The surface covered by the binder was a largely helical patch, with adjoining loops, on a sulfhydryl oxidase from Pancrustacea. The binder was a nanobody, and both chains were numbered sequentially rather than by an antibody scheme. All structures and effects on binding described here were computed by a predictive model, not measured at the bench.

Target sequence: MPSHGIDEEEKPCRACTDFKTWAKKQNRVTSPSPSKQDIPKRTDCPLDKDELGRSSWGFLHSMASYFPEKPTHSQSSDMARFFNIFAQFYPCEPCALDFQEDIKKNPPKTSSRDELAKWLCERHNTVNVKLGKPKFDCSKVHERWRDGWLDGSCD

Starting nanobody: QVQLQESGGGLVQPGGSLRLSCAASGSISYIIDMGWYRQAPGKQREQVATINRAGITDYADSVKGRFTISRDNAKNTVYLQMNSLKPEDTAVYYCNAFAILESFPTEDSWGQGTQVTVSS

The first variant changed the nanobody's serine 29 to phenylalanine, asparagine 52 to isoleucine, threonine 57 to arginine and phenylalanine 98 to tyrosine. Asn52, in CDR2, had hydrogen-bonded to the target's Ser76, Ser77 and His73 backbone. Phe98, in CDR3, had rested against target Arg81, while Ser29 and Thr57 were peripheral. The result was a large predicted loss, with no reliable placement on the target. Isoleucine cannot make asparagine's side-chain hydrogen bonds, a plausible cause that was not isolated.

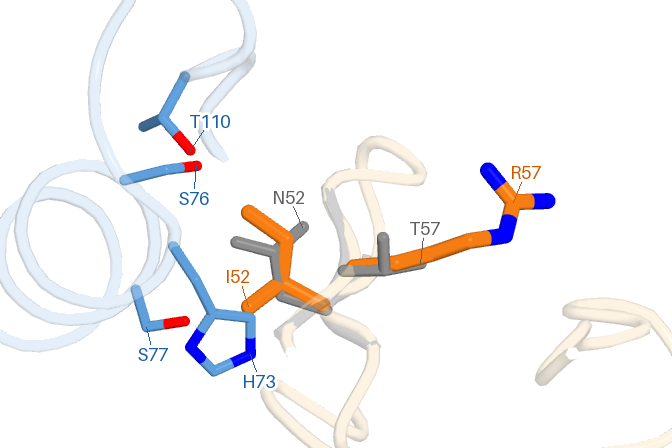
Asparagine 52 to isoleucine and threonine 57 to arginine, overlaid on the earlier pose, with old side chains gray, new ones orange and target His73, Ser76, Ser77 and Thr110 blue. These views use one predicted model apiece and draw its polar contacts as dashes; the description keeps to bonds found in a majority of the models.

The starting design was next given tyrosine 30 to arginine, isoleucine 56 to tyrosine, threonine 57 to glutamate and phenylalanine 104 to tryptophan. Tyr30, in CDR1, had hydrogen-bonded to target Asn84 and leaned on target Pro107, and Ile56 had met target His73. Phe104 had nestled among the target's Asn84, Ala87, Gln88, Gln100, Ile103 and Lys104. This set was expected to hurt binding badly. No dependable complex emerged, perhaps because the larger rings crowded their sites or arginine suited the proline poorly.

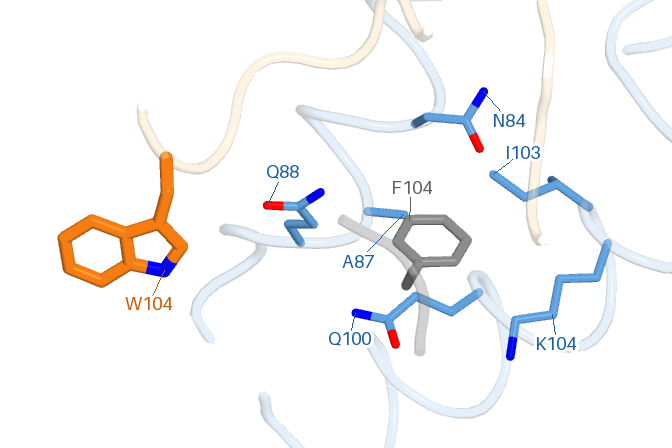
Phenylalanine 104 to tryptophan, overlaid on the earlier pose among target Asn84, Ala87, Gln88, Gln100, Ile103 and Lys104.

Phenylalanine 98 to tyrosine was then paired with phenylalanine 104 to glutamine, altering the rings that lay on target Arg81 and around target Ala87 and Ile103, respectively. The pair was predicted to be beneficial and became the current lead. Tyr98 stayed against the arginine, whereas Gln104 made no lasting contact. The contacts did not explain the gain, and neither replacement could be credited alone.

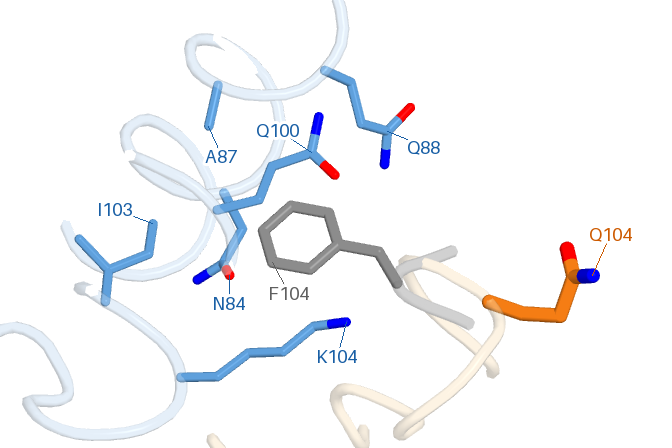
Phenylalanine 104 to glutamine, with target Asn84, Ala87, Gln88, Gln100, Ile103 and Lys104.

On that background came aspartate 33 to asparagine and threonine 57 to valine. Asp33, in CDR1, had formed a salt bridge with target Arg81 and hydrogen bonds with target His73 and Ser77, while Thr57 only grazed the histidine. The variant came out far behind in the prediction and could not be placed with confidence. Asparagine keeps aspartate's shape without its charge, so loss of the salt bridge was the likelier culprit.

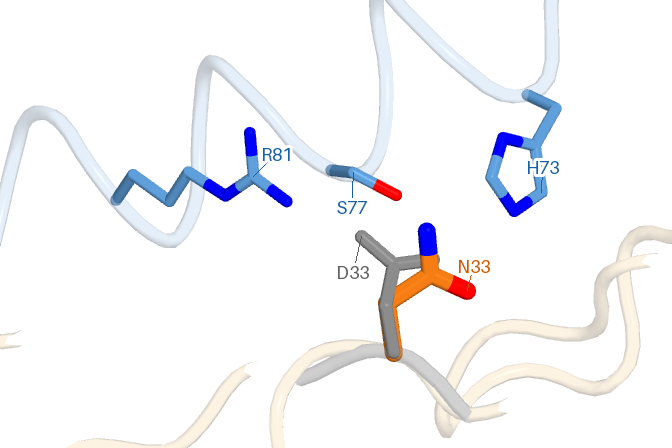
Aspartate 33 to asparagine, overlaid on the earlier pose beside target His73, Ser77 and Arg81.

Isoleucine 32 to threonine was tried alone, at a CDR1 position that had pressed against Ser77, Ala80 and Arg81 on a target helix. It was predicted to diminish binding sharply, leaving the nanobody's position uncertain. The smaller, more polar threonine probably could not supply the hydrophobic cover that isoleucine gave this helix face.

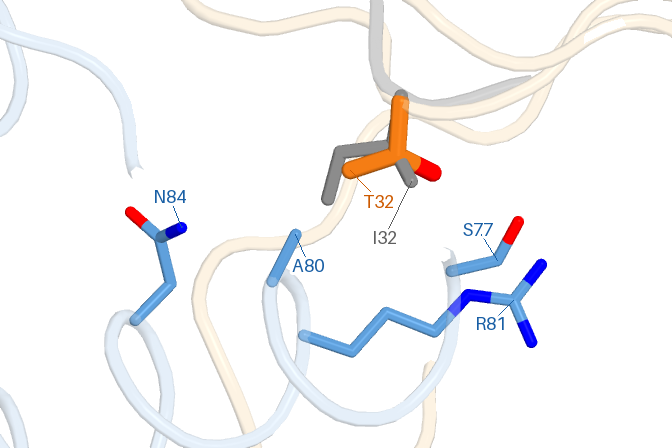
Isoleucine 32 to threonine, overlaid on the earlier pose against target Ser77, Ala80, Arg81 and Asn84.

Another variant combined tyrosine 30 to asparagine, isoleucine 51 to tyrosine, arginine 53 to proline and isoleucine 100 to leucine. In the current lead, Tyr30 had reached the target's Asn84, Lys104, Pro107 and Pro108. Arg53 had lain on target Pro107 and Ile100 on target Asn84, with Ile51 scarcely involved. A heavy predicted loss followed, without a trustworthy pose. Removing the broad Tyr30 ring or constraining CDR2 with proline could each have contributed.

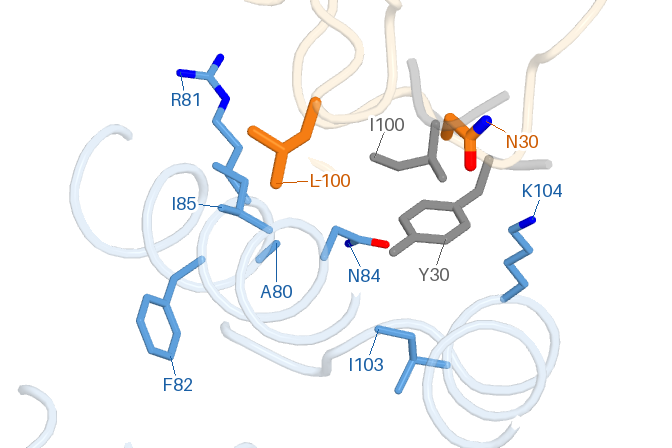
Tyrosine 30 to asparagine and isoleucine 100 to leucine, overlaid on the earlier pose near target Arg81, Asn84, Ile85 and Lys104.

Isoleucine 32 to tyrosine was tested with isoleucine 51 to valine, arginine 53 to phenylalanine and tyrosine 98 to phenylalanine. Ile32 and Tyr98 had both touched target Arg81, and Arg53 had touched target Pro107. The combination was predicted to be strongly deleterious and gave no convincing complex. Tyrosine may have been too bulky for the space at position 32, although the other replacements clouded that reading.

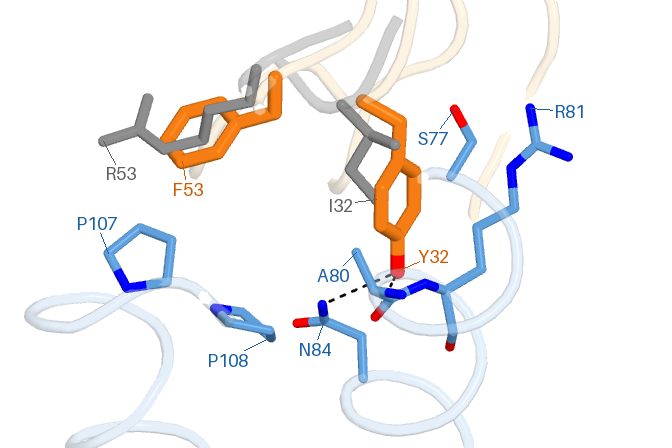
Isoleucine 32 to tyrosine and arginine 53 to phenylalanine, with target Ser77, Ala80, Arg81 and Pro107.

Serine 29 to lysine and aspartate 58 to proline came next. Ser29 had brushed target Lys104, and Asp58 had sat against target His73. In the prediction this pair fell far behind the current lead, and its contacts could not be assigned. A lysine near the target's lysine might have been repelled, or proline might have distorted the end of CDR2.

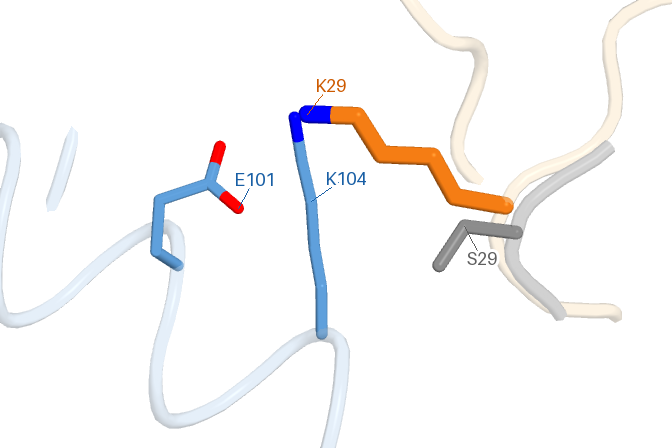
Serine 29 to lysine, overlaid on the earlier pose near target Glu101 and Lys104.

Arginine 53 to tyrosine was a single replacement of the CDR2 side chain lying on target Pro107. It was expected to help, and this variant became the current lead. Tyr53 kept the proline contact, although Asn52 lost its hydrogen bond to the backbone of target His73. Aromatic faces pack well on proline rings, so tyrosine probably made a better partner than the flexible, charged arginine.

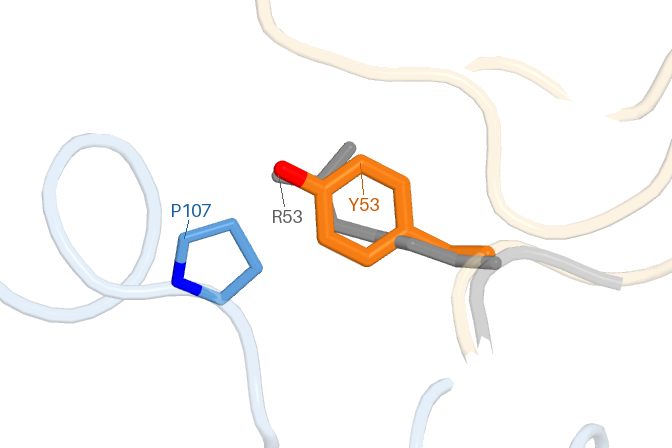
Arginine 53 to tyrosine, beside target Pro107.

With Tyr53 in place, a variant introduced tyrosine 30 to valine, threonine 50 to alanine, isoleucine 100 to tyrosine and proline 105 to threonine. Tyr30 and Thr50 had hydrogen-bonded to target Asn84 and His73, respectively. Ile100 had contacted target Asn84 and Lys104, and Pro105 had no stable partner. Predicted binding dropped steeply, and no pose was credible. Neither valine nor alanine could preserve those hydrogen bonds, and the larger residue at 100 may have added crowding.

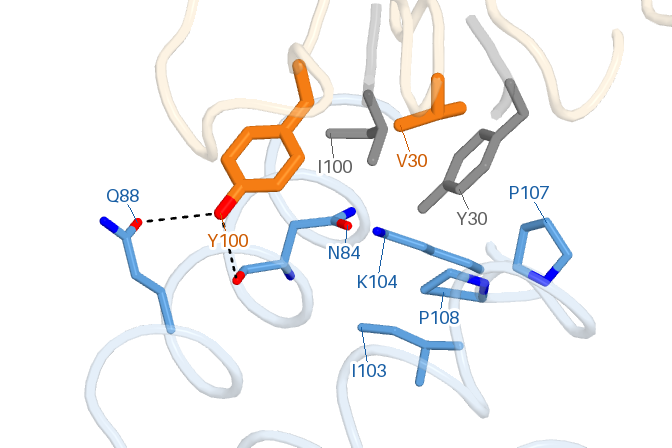
Isoleucine 100 to tyrosine and tyrosine 30 to valine, with target Asn84, Gln88, Lys104 and Pro107.

Aspartate 33 to histidine was combined with isoleucine 56 to asparagine, aspartate 58 to asparagine and aspartate 108 to glutamate. Asp33, Ile56 and Asp58 had all met target His73, with Asp33 also bridging to target Arg81, while Asp108 made no regular contact. The predicted loss was large, and the binding mode was left unresolved. As with asparagine earlier, removing the negative charge at 33 was a reasonable suspect, here alongside the loss of nonpolar surface at 56.

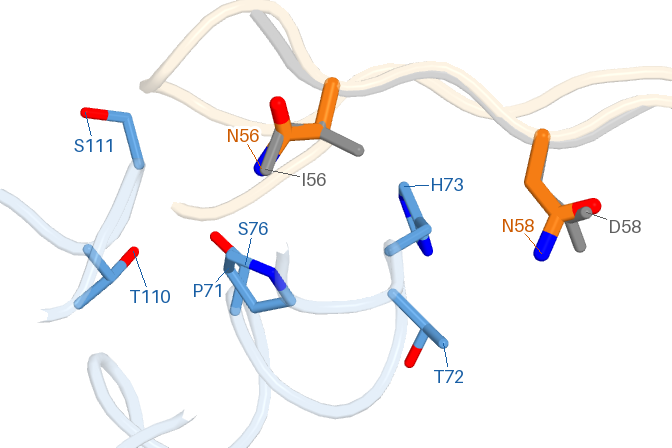
Isoleucine 56 to asparagine and aspartate 58 to asparagine, overlaid on the earlier pose near target Pro71, Thr72, His73 and Ser76.

The following variant carried asparagine 52 to serine, tyrosine 98 to phenylalanine, leucine 101 to valine and aspartate 108 to serine. Asn52 had touched target His73 and hydrogen-bonded to target Ser76 and Ser77. Tyr98 had lain on target Arg81, and Leu101 had skimmed target Lys104. Together the replacements were expected to hurt greatly. Phe98 kept its contact, but Ser52 bonded only to target Ser76. Asp33 lost its bond to target His73, and Ile100 and Glu102 let go of target Lys104. New contacts, including a hydrogen bond from Gln104 to target Gln88, evidently did not compensate. Serine may have been too short to sustain the polar network.

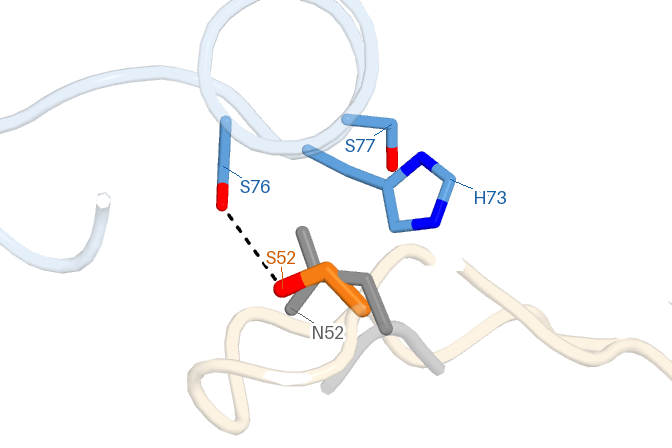
Asparagine 52 to serine, with target His73, Ser76 and Ser77.

Isoleucine 32 to leucine was then joined by isoleucine 51 to tyrosine, alanine 54 to glutamine and proline 105 to leucine. Ile32 had spanned the target's Ser77, Ala80 and Arg81, and Ala54 had met target Ser111. This variant came out far behind in the prediction. Gln54 spread along the target loop from Lys109 to Ser111, and both it and Tyr53 gained hydrogen bonds to that loop region. However, Tyr53 left target Pro107, Ser29 and Ile100 left target Lys104, and Leu32 retained only target Arg81. The added bonds apparently counted for less than the lost packing, consistent with a need for isoleucine's shape at 32.

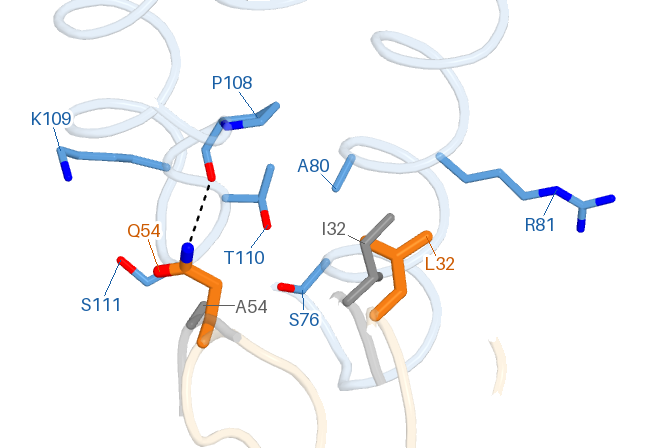
Alanine 54 to glutamine and isoleucine 32 to leucine, with target Ala80, Arg81 and Pro108 through Ser111.

Glutamine 104 to phenylalanine and threonine 106 to valine altered CDR3 residues that had no persistent hold on the target. The pair was predicted to diminish binding, though less severely than the earlier losses, and was not kept. Phe104 reached only target Gln88, Val106 stayed unengaged, and Ile100 lost its contact with target Lys104. The ring seemed not to have settled into its original site.

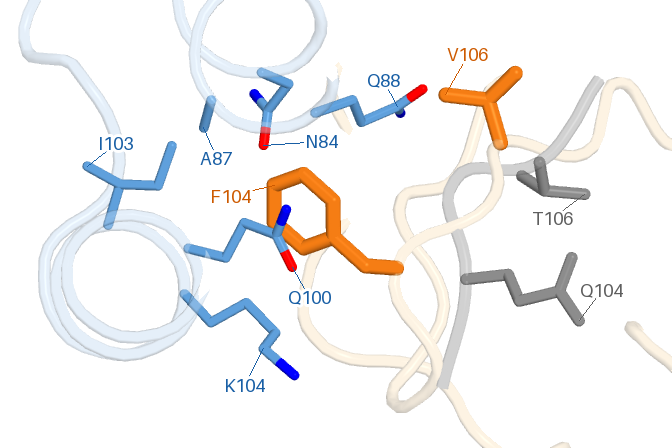
Glutamine 104 to phenylalanine and threonine 106 to valine, with target Asn84, Ala87, Gln88, Gln100, Ile103 and Lys104.

Glutamine 104 to phenylalanine was also tried with threonine 50 to leucine, isoleucine 51 to leucine and isoleucine 100 to valine. Thr50 had hydrogen-bonded to target His73, which Ile51 hardly reached, and Ile100 had rested on target Asn84 and Lys104. This set was predicted to boost binding and became the current lead. Phe104 regained its whole original site, Val100 kept target Asn84, and Leu50 packed against target His73, while Leu51 remained marginal. Tyr53 added contact with target Ala80 and a hydrogen bond to the backbone of target Pro108, although Asp33 lost its bond to target Ser77. The smaller valine may have let the ring seat fully, but no variant isolated that effect.

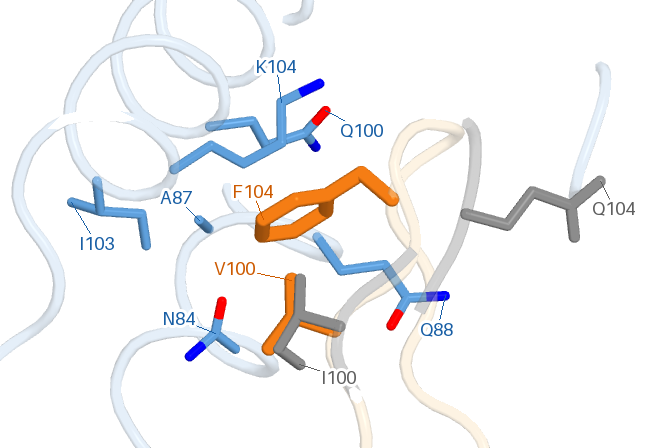
Glutamine 104 to phenylalanine and isoleucine 100 to valine, with target Asn84, Ala87, Gln88, Gln100, Ile103 and Lys104.

That variant was the best overall, far ahead of the start in the prediction and with a confidently modelled interface. It carried Leu50, Leu51, Tyr53, Tyr98 and Val100, with position 104 back at its original phenylalanine.

Final nanobody: QVQLQESGGGLVQPGGSLRLSCAASGSISYIIDMGWYRQAPGKQREQVALLNYAGITDYADSVKGRFTISRDNAKNTVYLQMNSLKPEDTAVYYCNAYAVLESFPTEDSWGQGTQVTVSS

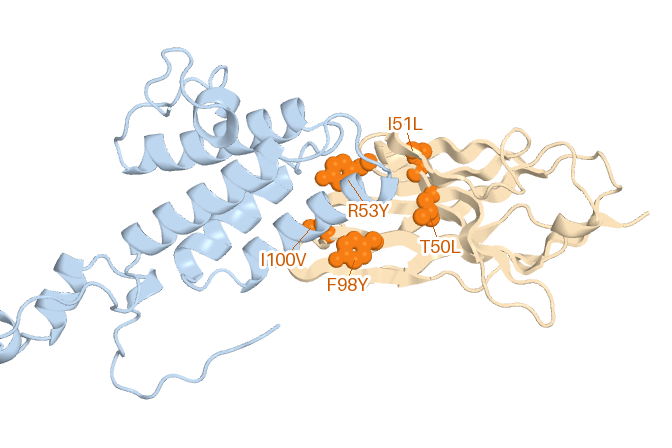
The whole final complex, with the target pale blue, the binder pale orange and side chains that differ from the start as orange spheres.

Overall, the predictions favored a binder that held the target helix from His73 to Asn84 with both packing and polar contacts. Isoleucine at binder position 32 had direct support from a single replacement. Negatively charged Asp33 opposite target Arg81, the Asn52 amide at target Ser76 and Ser77, and Tyr30 between target Asn84 and Pro107 also appeared important, though they were changed only in combinations. Tyrosine was preferred to arginine at 53, against the target's proline loop. The best design also set Leu50 and Ile56 against target His73 and Tyr98 against target Arg81. Phe104 was dispensable in one setting, and its return accompanied a predicted gain only when it filled its site, with valine at 100.

The predictions disfavored variants that made position 32 polar, bulkier or differently branched, removed the charge at 33, or gave up the amide at 52 or the ring at 30. Variants with proline in CDR2 also fared poorly, and extra hydrogen bonds at the rim did not rescue a design that had lost central packing.